Q: The target is a DUF2493 domain-containing protein from Eubacteriales, and the binder is a nanobody.

Target sequence: MRVAIIGSRSITMDAYEDMVRFIPRGASEIVSGGAEGADQLAAEYARRASLPLKVFRPDYTRGGKSAPLQRNIQIVRYSDYVLALWDGRSRGTAHVIHHCIQEYTPIHVLIIRDGKLAETLFGQEDGHLLCPSAE

Starting nanobody: QVQLVESGGGLVQSGDSLRLSCTASGRTAGIIRMGWYRQAPGKRRELVADILSGGSAFYADSVKGRFTISRDNTKDTVYLQMNSLKPEDTAVYYCNALDLLPFEEYWGKGTQVTVSS

Modelled complex:
Amino acid sequence: MRVAIIGSRSITMDAYEDMVRFIPRGASEIVSGGAEGADQLAAEYARRASLPLKVFRPDYTRGGKSAPLQRNIQIVRYSDYVLALWDGRSRGTAHVIHHCIQEYTPIHVLIIRDGKLAETLFGQEDGHLLCPSAE
Amino acid sequence: QVQLVESGGGLVQSGDSLRLSCTASGRTAGIIRMGWYRQAPGKRRELVADILSGGSAFYADSVKGRFTISRDNTKDTVYLQMNSLKPEDTAVYYCNALDLLPFEEYWGKGTQVTVSS
Repeated sequence: MRVAIIGSRSITMDAYEDMVRFIPRGASEIVSGGAEGADQLAAEYARRASLPLKVFRPDYTRGGKSAPLQRNIQIVRYSDYVLALWDGRSRGTAHVIHHCIQEYTPIHVLIIRDGKLAETLFGQEDGHLLCPSAE
Repeated sequence: QVQLVESGGGLVQSGDSLRLSCTASGRTAGIIRMGWYRQAPGKRRELVADILSGGSAFYADSVKGRFTISRDNTKDTVYLQMNSLKPEDTAVYYCNALDLLPFEEYWGKGTQVTVSS
């Protein structure tokens, strides 16, 4: 299972322990955007778990100022599951969440406030919004 | 389409309280965040407070401890309780909503809050 770990640039290592509890057991590859914040937690988890890390970086020569958004679409389409660490504010992370819903990619959103988990959205346990296997 | 309607603005004195409300109507099921921005004359629009659909709230530092955002899920309405108002709080206050499906941001027309010294 290819697991993307993405999110806001404001996320710090204080959220690491909370994040790890939500990583699926079947993870065989970690996918990251290579940026600051949540992407650094992805890299650290891959290192500690001895898992491969796949990094998708923005291509500003082709995408210009939309390159980060296009990179995020690549991440969503490559991955089997997305774990998003969101400060509740960053538009880039909100755009990833939107694409996961639109494309029926499984996603779990961890809302991080002041370095701590505040709430979760869109998990199998929650079942609140779009689910690819909904009946 | 989502429409946002604000109410509760007005003219008050320093130290007074006001309560703003914003009601969302239309296709509201995809709204993940609602909140308030404000814009004073000659200044940029700034975030005041917002609240996620699950209840997690955020406040700008300038209003922490004085303002409280809350949500009534049964009415698709958010409230901004503004206590200990200061002349610096004088602005047009705009309701904002973020929808994830479609990916859209909606704005109200704004309500004037004026705090006299």

What is the site like?

A: It spans a helix carrying Arg91 and His98, strands carrying Trp86, Arg113 and Glu119, and nearby loops. Numbering is sequential along each chain, with no antibody scheme. Every structure and outcome here is a computed prediction, not a laboratory measurement.

Q: With the starting nanobody as the working design, what about valine in place of Ala57 and lysine in place of Glu105?

A: This mutant is predicted to bind much more weakly. Position 57 grazes target Arg113 either way. In CDR3, Glu105's salt bridge to target Arg91 disappears, and lysine finds no steady partner, plausibly through charge repulsion. Binder Asp50 also loses its bridge to target Arg89.

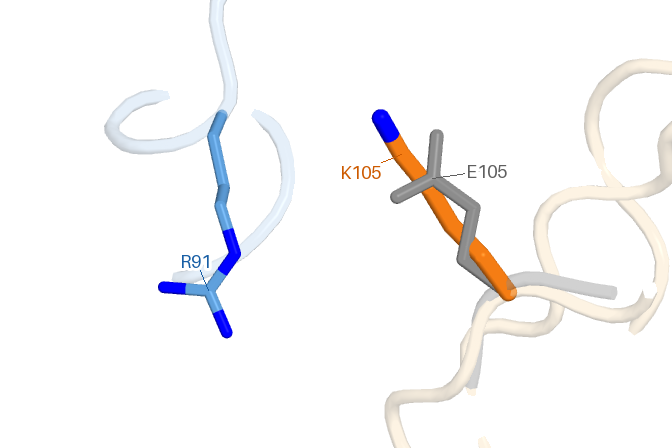
Lysine in place of Glu105 near target Arg91, with the old side chain gray, the new orange and target residues blue. The close-ups each come from a single predicted structure, whose polar contacts are dashed; the description keeps to bonds found in a majority of the models.

Q: And glutamate in place of Asp50, with methionine in place of Phe103?

A: Affinity is expected to fall. Glutamate keeps CDR2's salt bridges to target Arg89 and Arg113. Phe103 lies against the target helix at Arg91, Ala94, His95 and His98, whereas the narrower methionine covers only the histidines. Binder Ile32 also loses target Leu121.

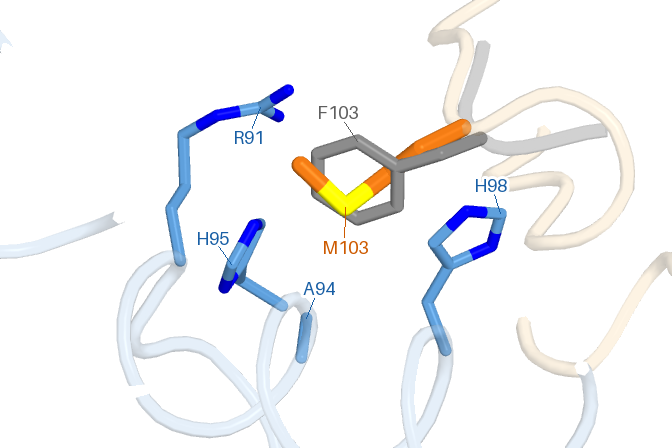
Methionine in place of Phe103, with target Arg91, Ala94, His95 and His98.

Q: What about glutamate in place of Phe58 and glycine in place of Phe103?

A: The pair is predicted to be strongly deleterious. It removes the rings resting on target Arg113 and the helix, and no reliable binding arrangement emerges.

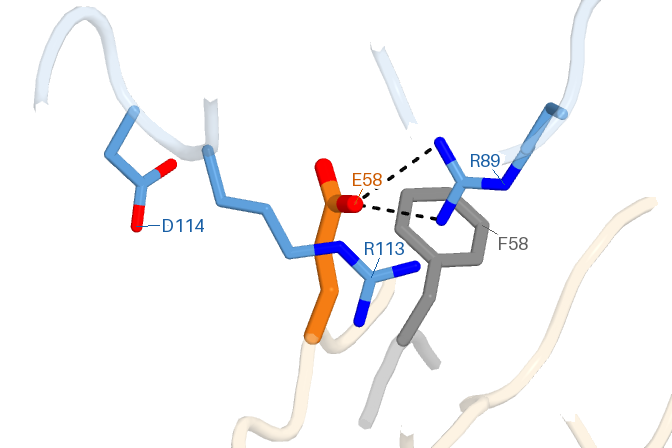
Glutamate in place of Phe58, with target Arg89, Arg113 and Asp114.

Q: Asparagine in place of Leu52, with phenylalanine in place of Leu101?

A: Much weaker binding is predicted. Leu52 sits against target Gly88 and Ile111, while Leu101 only skims the helix. Polar asparagine may suit that nonpolar patch poorly, but the mutant's placement is too uncertain to tell.

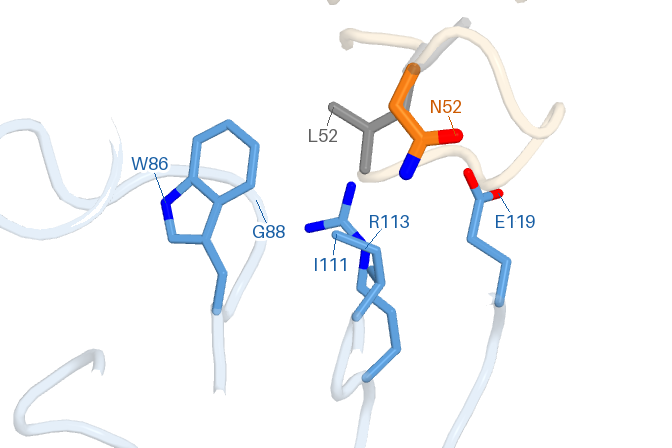
Asparagine in place of Leu52, overlaid on the working design's pose near target Gly88 and Ile111.

Q: How about methionine in place of Ala29 and isoleucine in place of Leu100?

A: This mutant is predicted to bind more tightly and becomes the working design. In CDR1, Met29 reaches target Glu135, where alanine has no steady contact. Ile100 keeps leucine's contacts with target Ala94, Ile97 and Ile101 and its backbone hydrogen bond to His98, adding packing against His98 and Leu129. Either edit could be responsible.

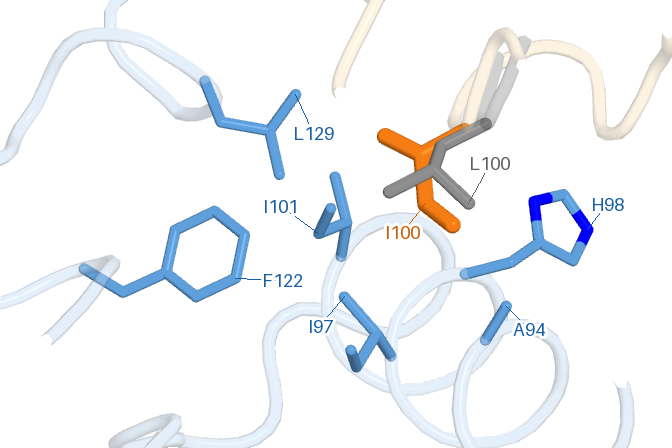
Isoleucine in place of Leu100, with target Ala94, Ile97, His98, Ile101 and Leu129.

Q: What does glutamine in place of Arg33 do?

A: It is expected to reduce affinity. Arg33, in CDR1, hydrogen-bonds to the target backbone at Gly88 and Arg89. Glutamine keeps the first bond and trades the second for one to target Arg91, whose packing partner shifts from binder Phe103 to Leu98.

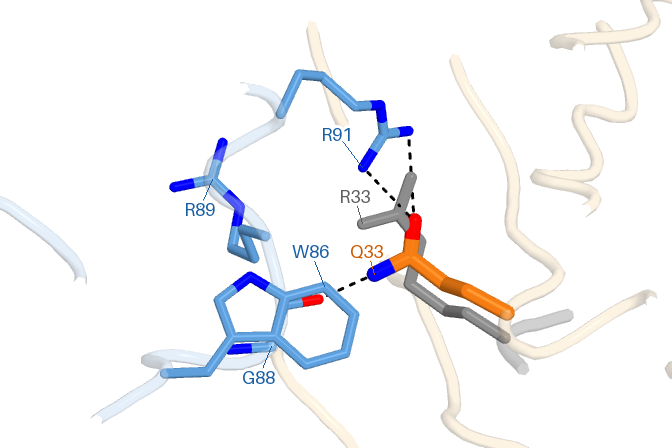
Glutamine in place of Arg33, with target Gly88, Arg89 and Arg91.

Q: And leucine in place of both Ile100 and Phe103?

A: The pair is predicted to be neutral, so the working design stands. Position 100 loses packing against target Ile97, His98 and Leu129, and position 103 loses Arg91. Both still offer the helix hydrophobic bulk, which may suffice.

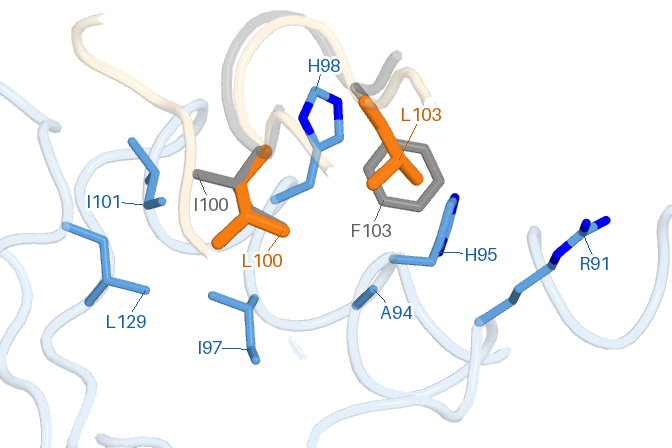
Leucine in place of Ile100 and Phe103, with target Ala94, His95, Ile97 and His98.

Q: Glycine in place of Pro102?

A: Tighter binding is predicted, and the edit is kept. Proline makes no steady contact and glycine only brushes target His98, but neighboring binder Leu101 gains a backbone hydrogen bond to His98 and packing against target Ile101. A freer backbone may let CDR3 settle onto the helix.

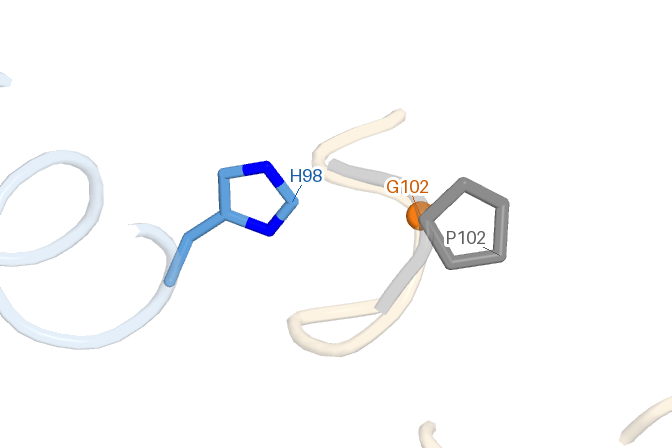
Glycine in place of Pro102, with target His98.

Q: What about leucine in place of Arg33 and tyrosine in place of Phe103?

A: Together they are expected to reduce affinity sharply. Leucine's side chain cannot hydrogen-bond to target Gly88, and binder Gly55 loses its backbone bond to target Glu119. Tyrosine keeps the helix packing and adds a bond to target Arg91's backbone, so suspicion falls on leucine, though neither edit is isolated.

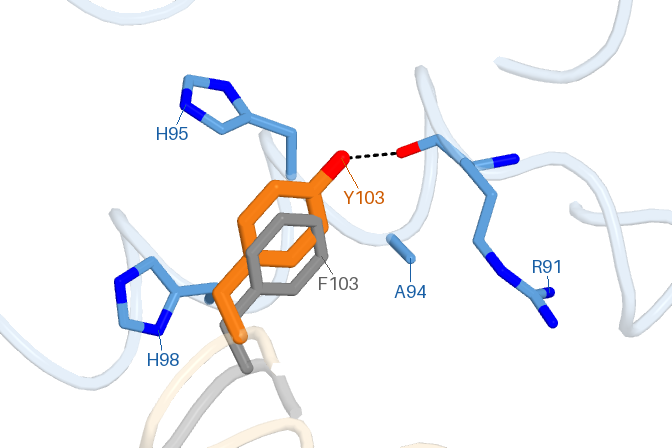
Tyrosine in place of Phe103, with target Arg91, Ala94, His95 and His98.

Q: Glutamate in place of Leu52, with alanine in place of Gly54?

A: This mutant is predicted to bind far more weakly and cannot be placed reliably. A charge may be unwelcome beside target Ile111, and alanine may strain the turn where Gly54's backbone bonds to target Glu119.

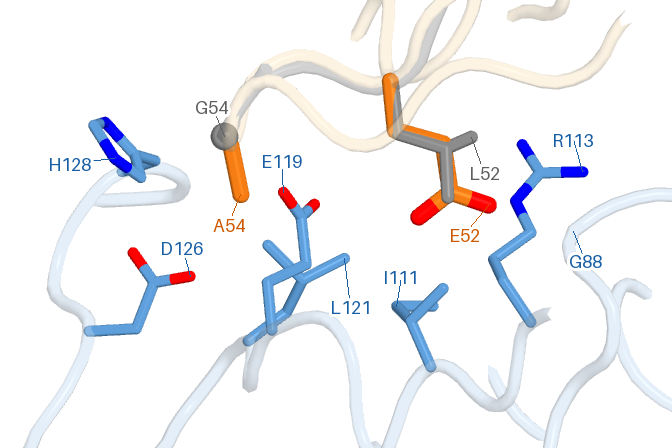
Glutamate in place of Leu52 and alanine in place of Gly54, overlaid on the working design's pose near target Ile111 and Glu119.

Q: How does glutamine in place of Arg33 fare now that Gly102 is present?

A: It is again predicted to be deleterious. The bond to target Gly88 survives, but binder Gly54 and Gly55 lose their backbone bonds to target Glu119. Arginine may help position the surrounding loops.

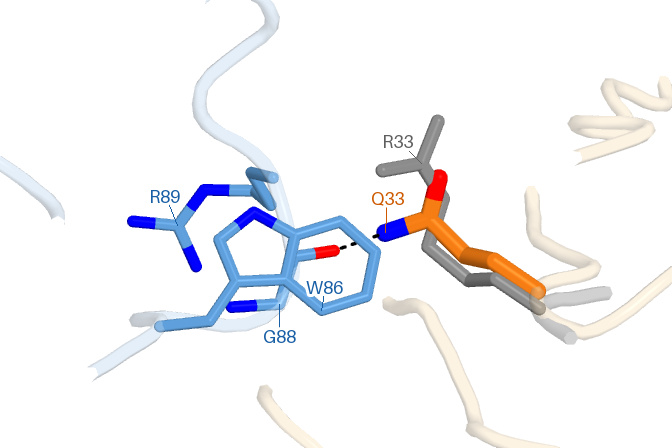
Glutamine in place of Arg33, with target Trp86, Gly88 and Arg89.

Q: Aspartate in place of Ser53, with tyrosine in place of Phe58?

A: Predicted binding is about the same, and neither is kept. Serine grazes target Glu119 and Leu121, aspartate only Glu119, and either ring now merely brushes target Arg113.

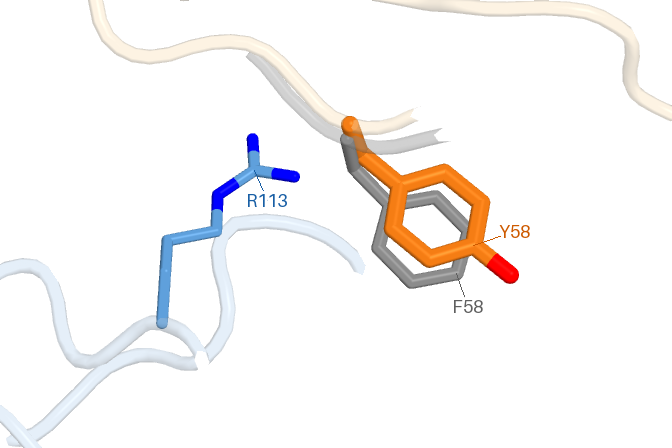
Tyrosine in place of Phe58, with target Arg113.

Q: And isoleucine in place of Ser53, with glycine in place of Phe58?

A: These edits are expected to enhance affinity, and both join the working design. Ile53 makes a hydrophobic contact with target Leu121, and binder Ser56 gains packing against target Ala118. Gly58 only skims target Arg89 and Arg113, suggesting the ring is dispensable here.

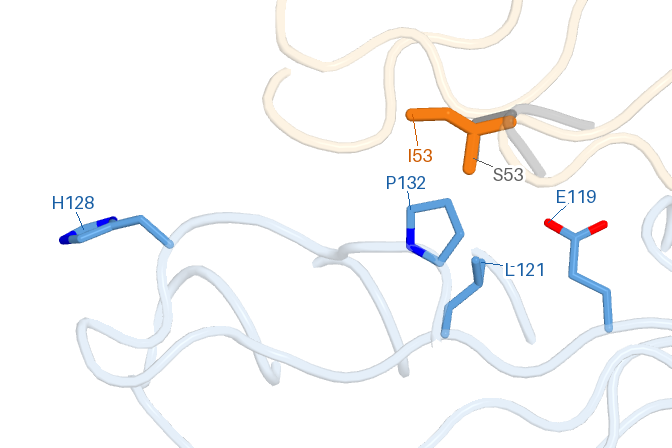
Isoleucine in place of Ser53, with target Glu119 and Leu121.

Q: Phenylalanine in place of Ile32?

A: It is predicted to be strongly deleterious. Ile32 nestles against target Trp86 and Leu121; phenylalanine trades Trp86 for Leu130. Binder Ser56 also loses target Ala118, and binder Ile100 loses target Ile101, as though the ring wedges the interface apart.

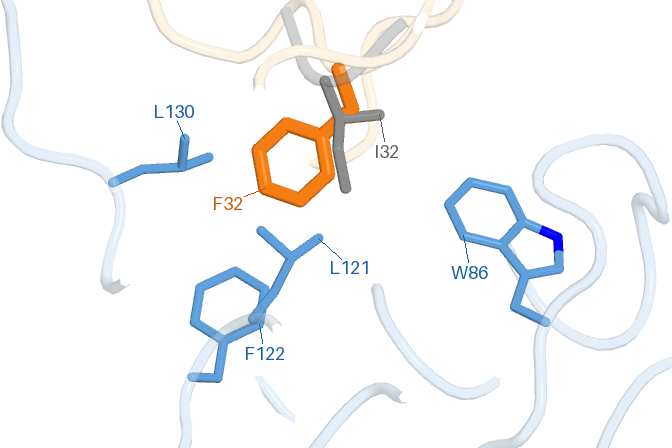
Phenylalanine in place of Ile32, with target Trp86, Leu121 and Leu130.

Q: What about valine in place of Ile32?

A: Little change in affinity is expected, and isoleucine stays. Valine trades target Leu121 for Leu130 but keeps Trp86, suggesting that a compact, branched side chain fits.

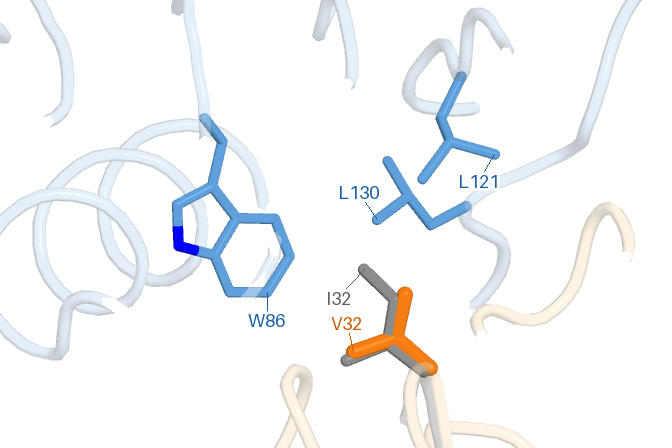
Valine in place of Ile32, with target Trp86, Leu121 and Leu130.

Q: Tryptophan in place of Leu101?

A: This edit is predicted to be neutral and is not kept. Tryptophan preserves the contacts with target His98 and Ile101 and adds Pro132, while binder Ile53 gains target Leu130. The contacts do not explain why no benefit follows.

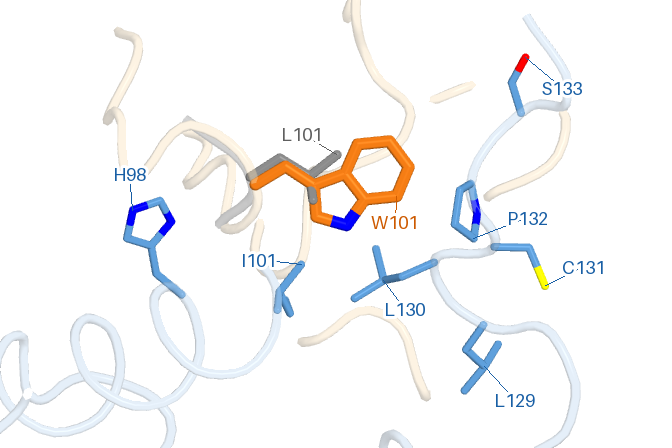
Tryptophan in place of Leu101, with target His98, Ile101 and Pro132.

Q: Threonine in place of Gly54, with serine in place of Phe103?

A: A large loss of affinity is expected. Threonine touches target Glu119, but the backbone bonds to it from binder positions 54 and 55 vanish, as does Ser56's contact with target Ala118. Small, polar Ser103 keeps only target His98, losing Ala94 and His95.

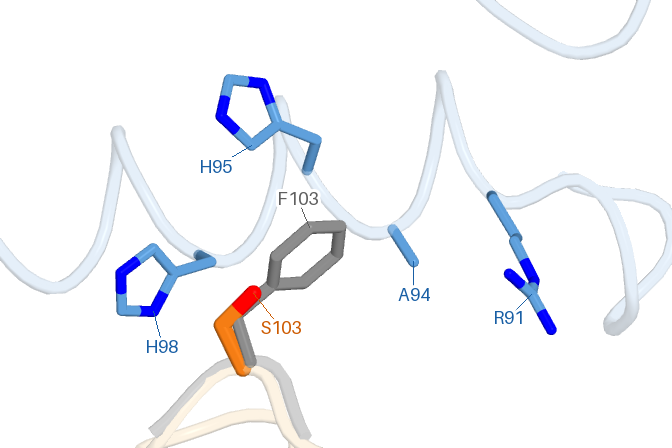
Serine in place of Phe103, with target Arg91, Ala94, His95 and His98.

Q: Which design is best overall?

A: The one carrying Met29, Ile53, Gly58, Ile100 and Gly102. It is predicted to bind much more tightly than the start, with a confidently modelled interface in which Met29 now rests on target Leu129.

Final nanobody: QVQLVESGGGLVQSGDSLRLSCTASGRTMGIIRMGWYRQAPGKRRELVADILIGGSAGYADSVKGRFTISRDNTKDTVYLQMNSLKPEDTAVYYCNALDILGFEEYWGKGTQVTVSS

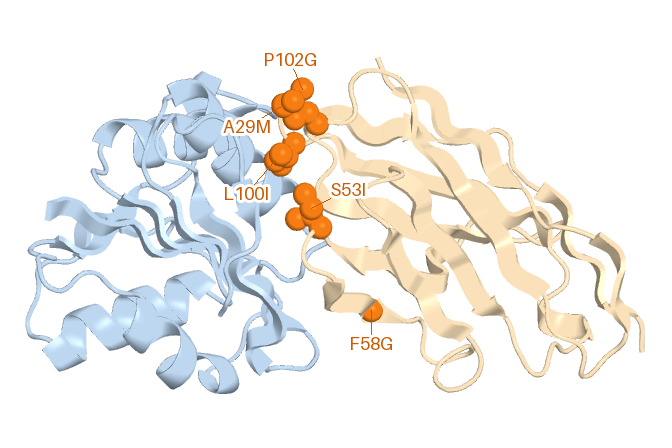
The final complex, with the target pale blue, the binder pale orange and side chains that differ from the start as orange spheres.

Q: What does this target want from a binder?

A: The predictions favor hydrophobic side chains at binder positions 100, 101 and 103 along the target helix, with flexible glycine at 102. On the strands, they favor a compact branched residue at binder position 32 against Trp86, and aliphatic residues at 52 and 53 against Ile111 and Leu121.

The favored designs also keep their polar contacts: binder Asp50 and Glu105 pair with the target's arginines, Arg33 bonds to target Gly88, and the backbone of binder residues 54 to 56 holds target Glu119.

The predictions argue against phenylalanine at 32 and against replacing Arg33. Less certainly, because these edits come in pairs, they disfavor lysine at 105, polar residues at 52, anything larger than glycine at 54 and tiny residues at 103. Extra contacts alone do not ensure tighter predicted binding.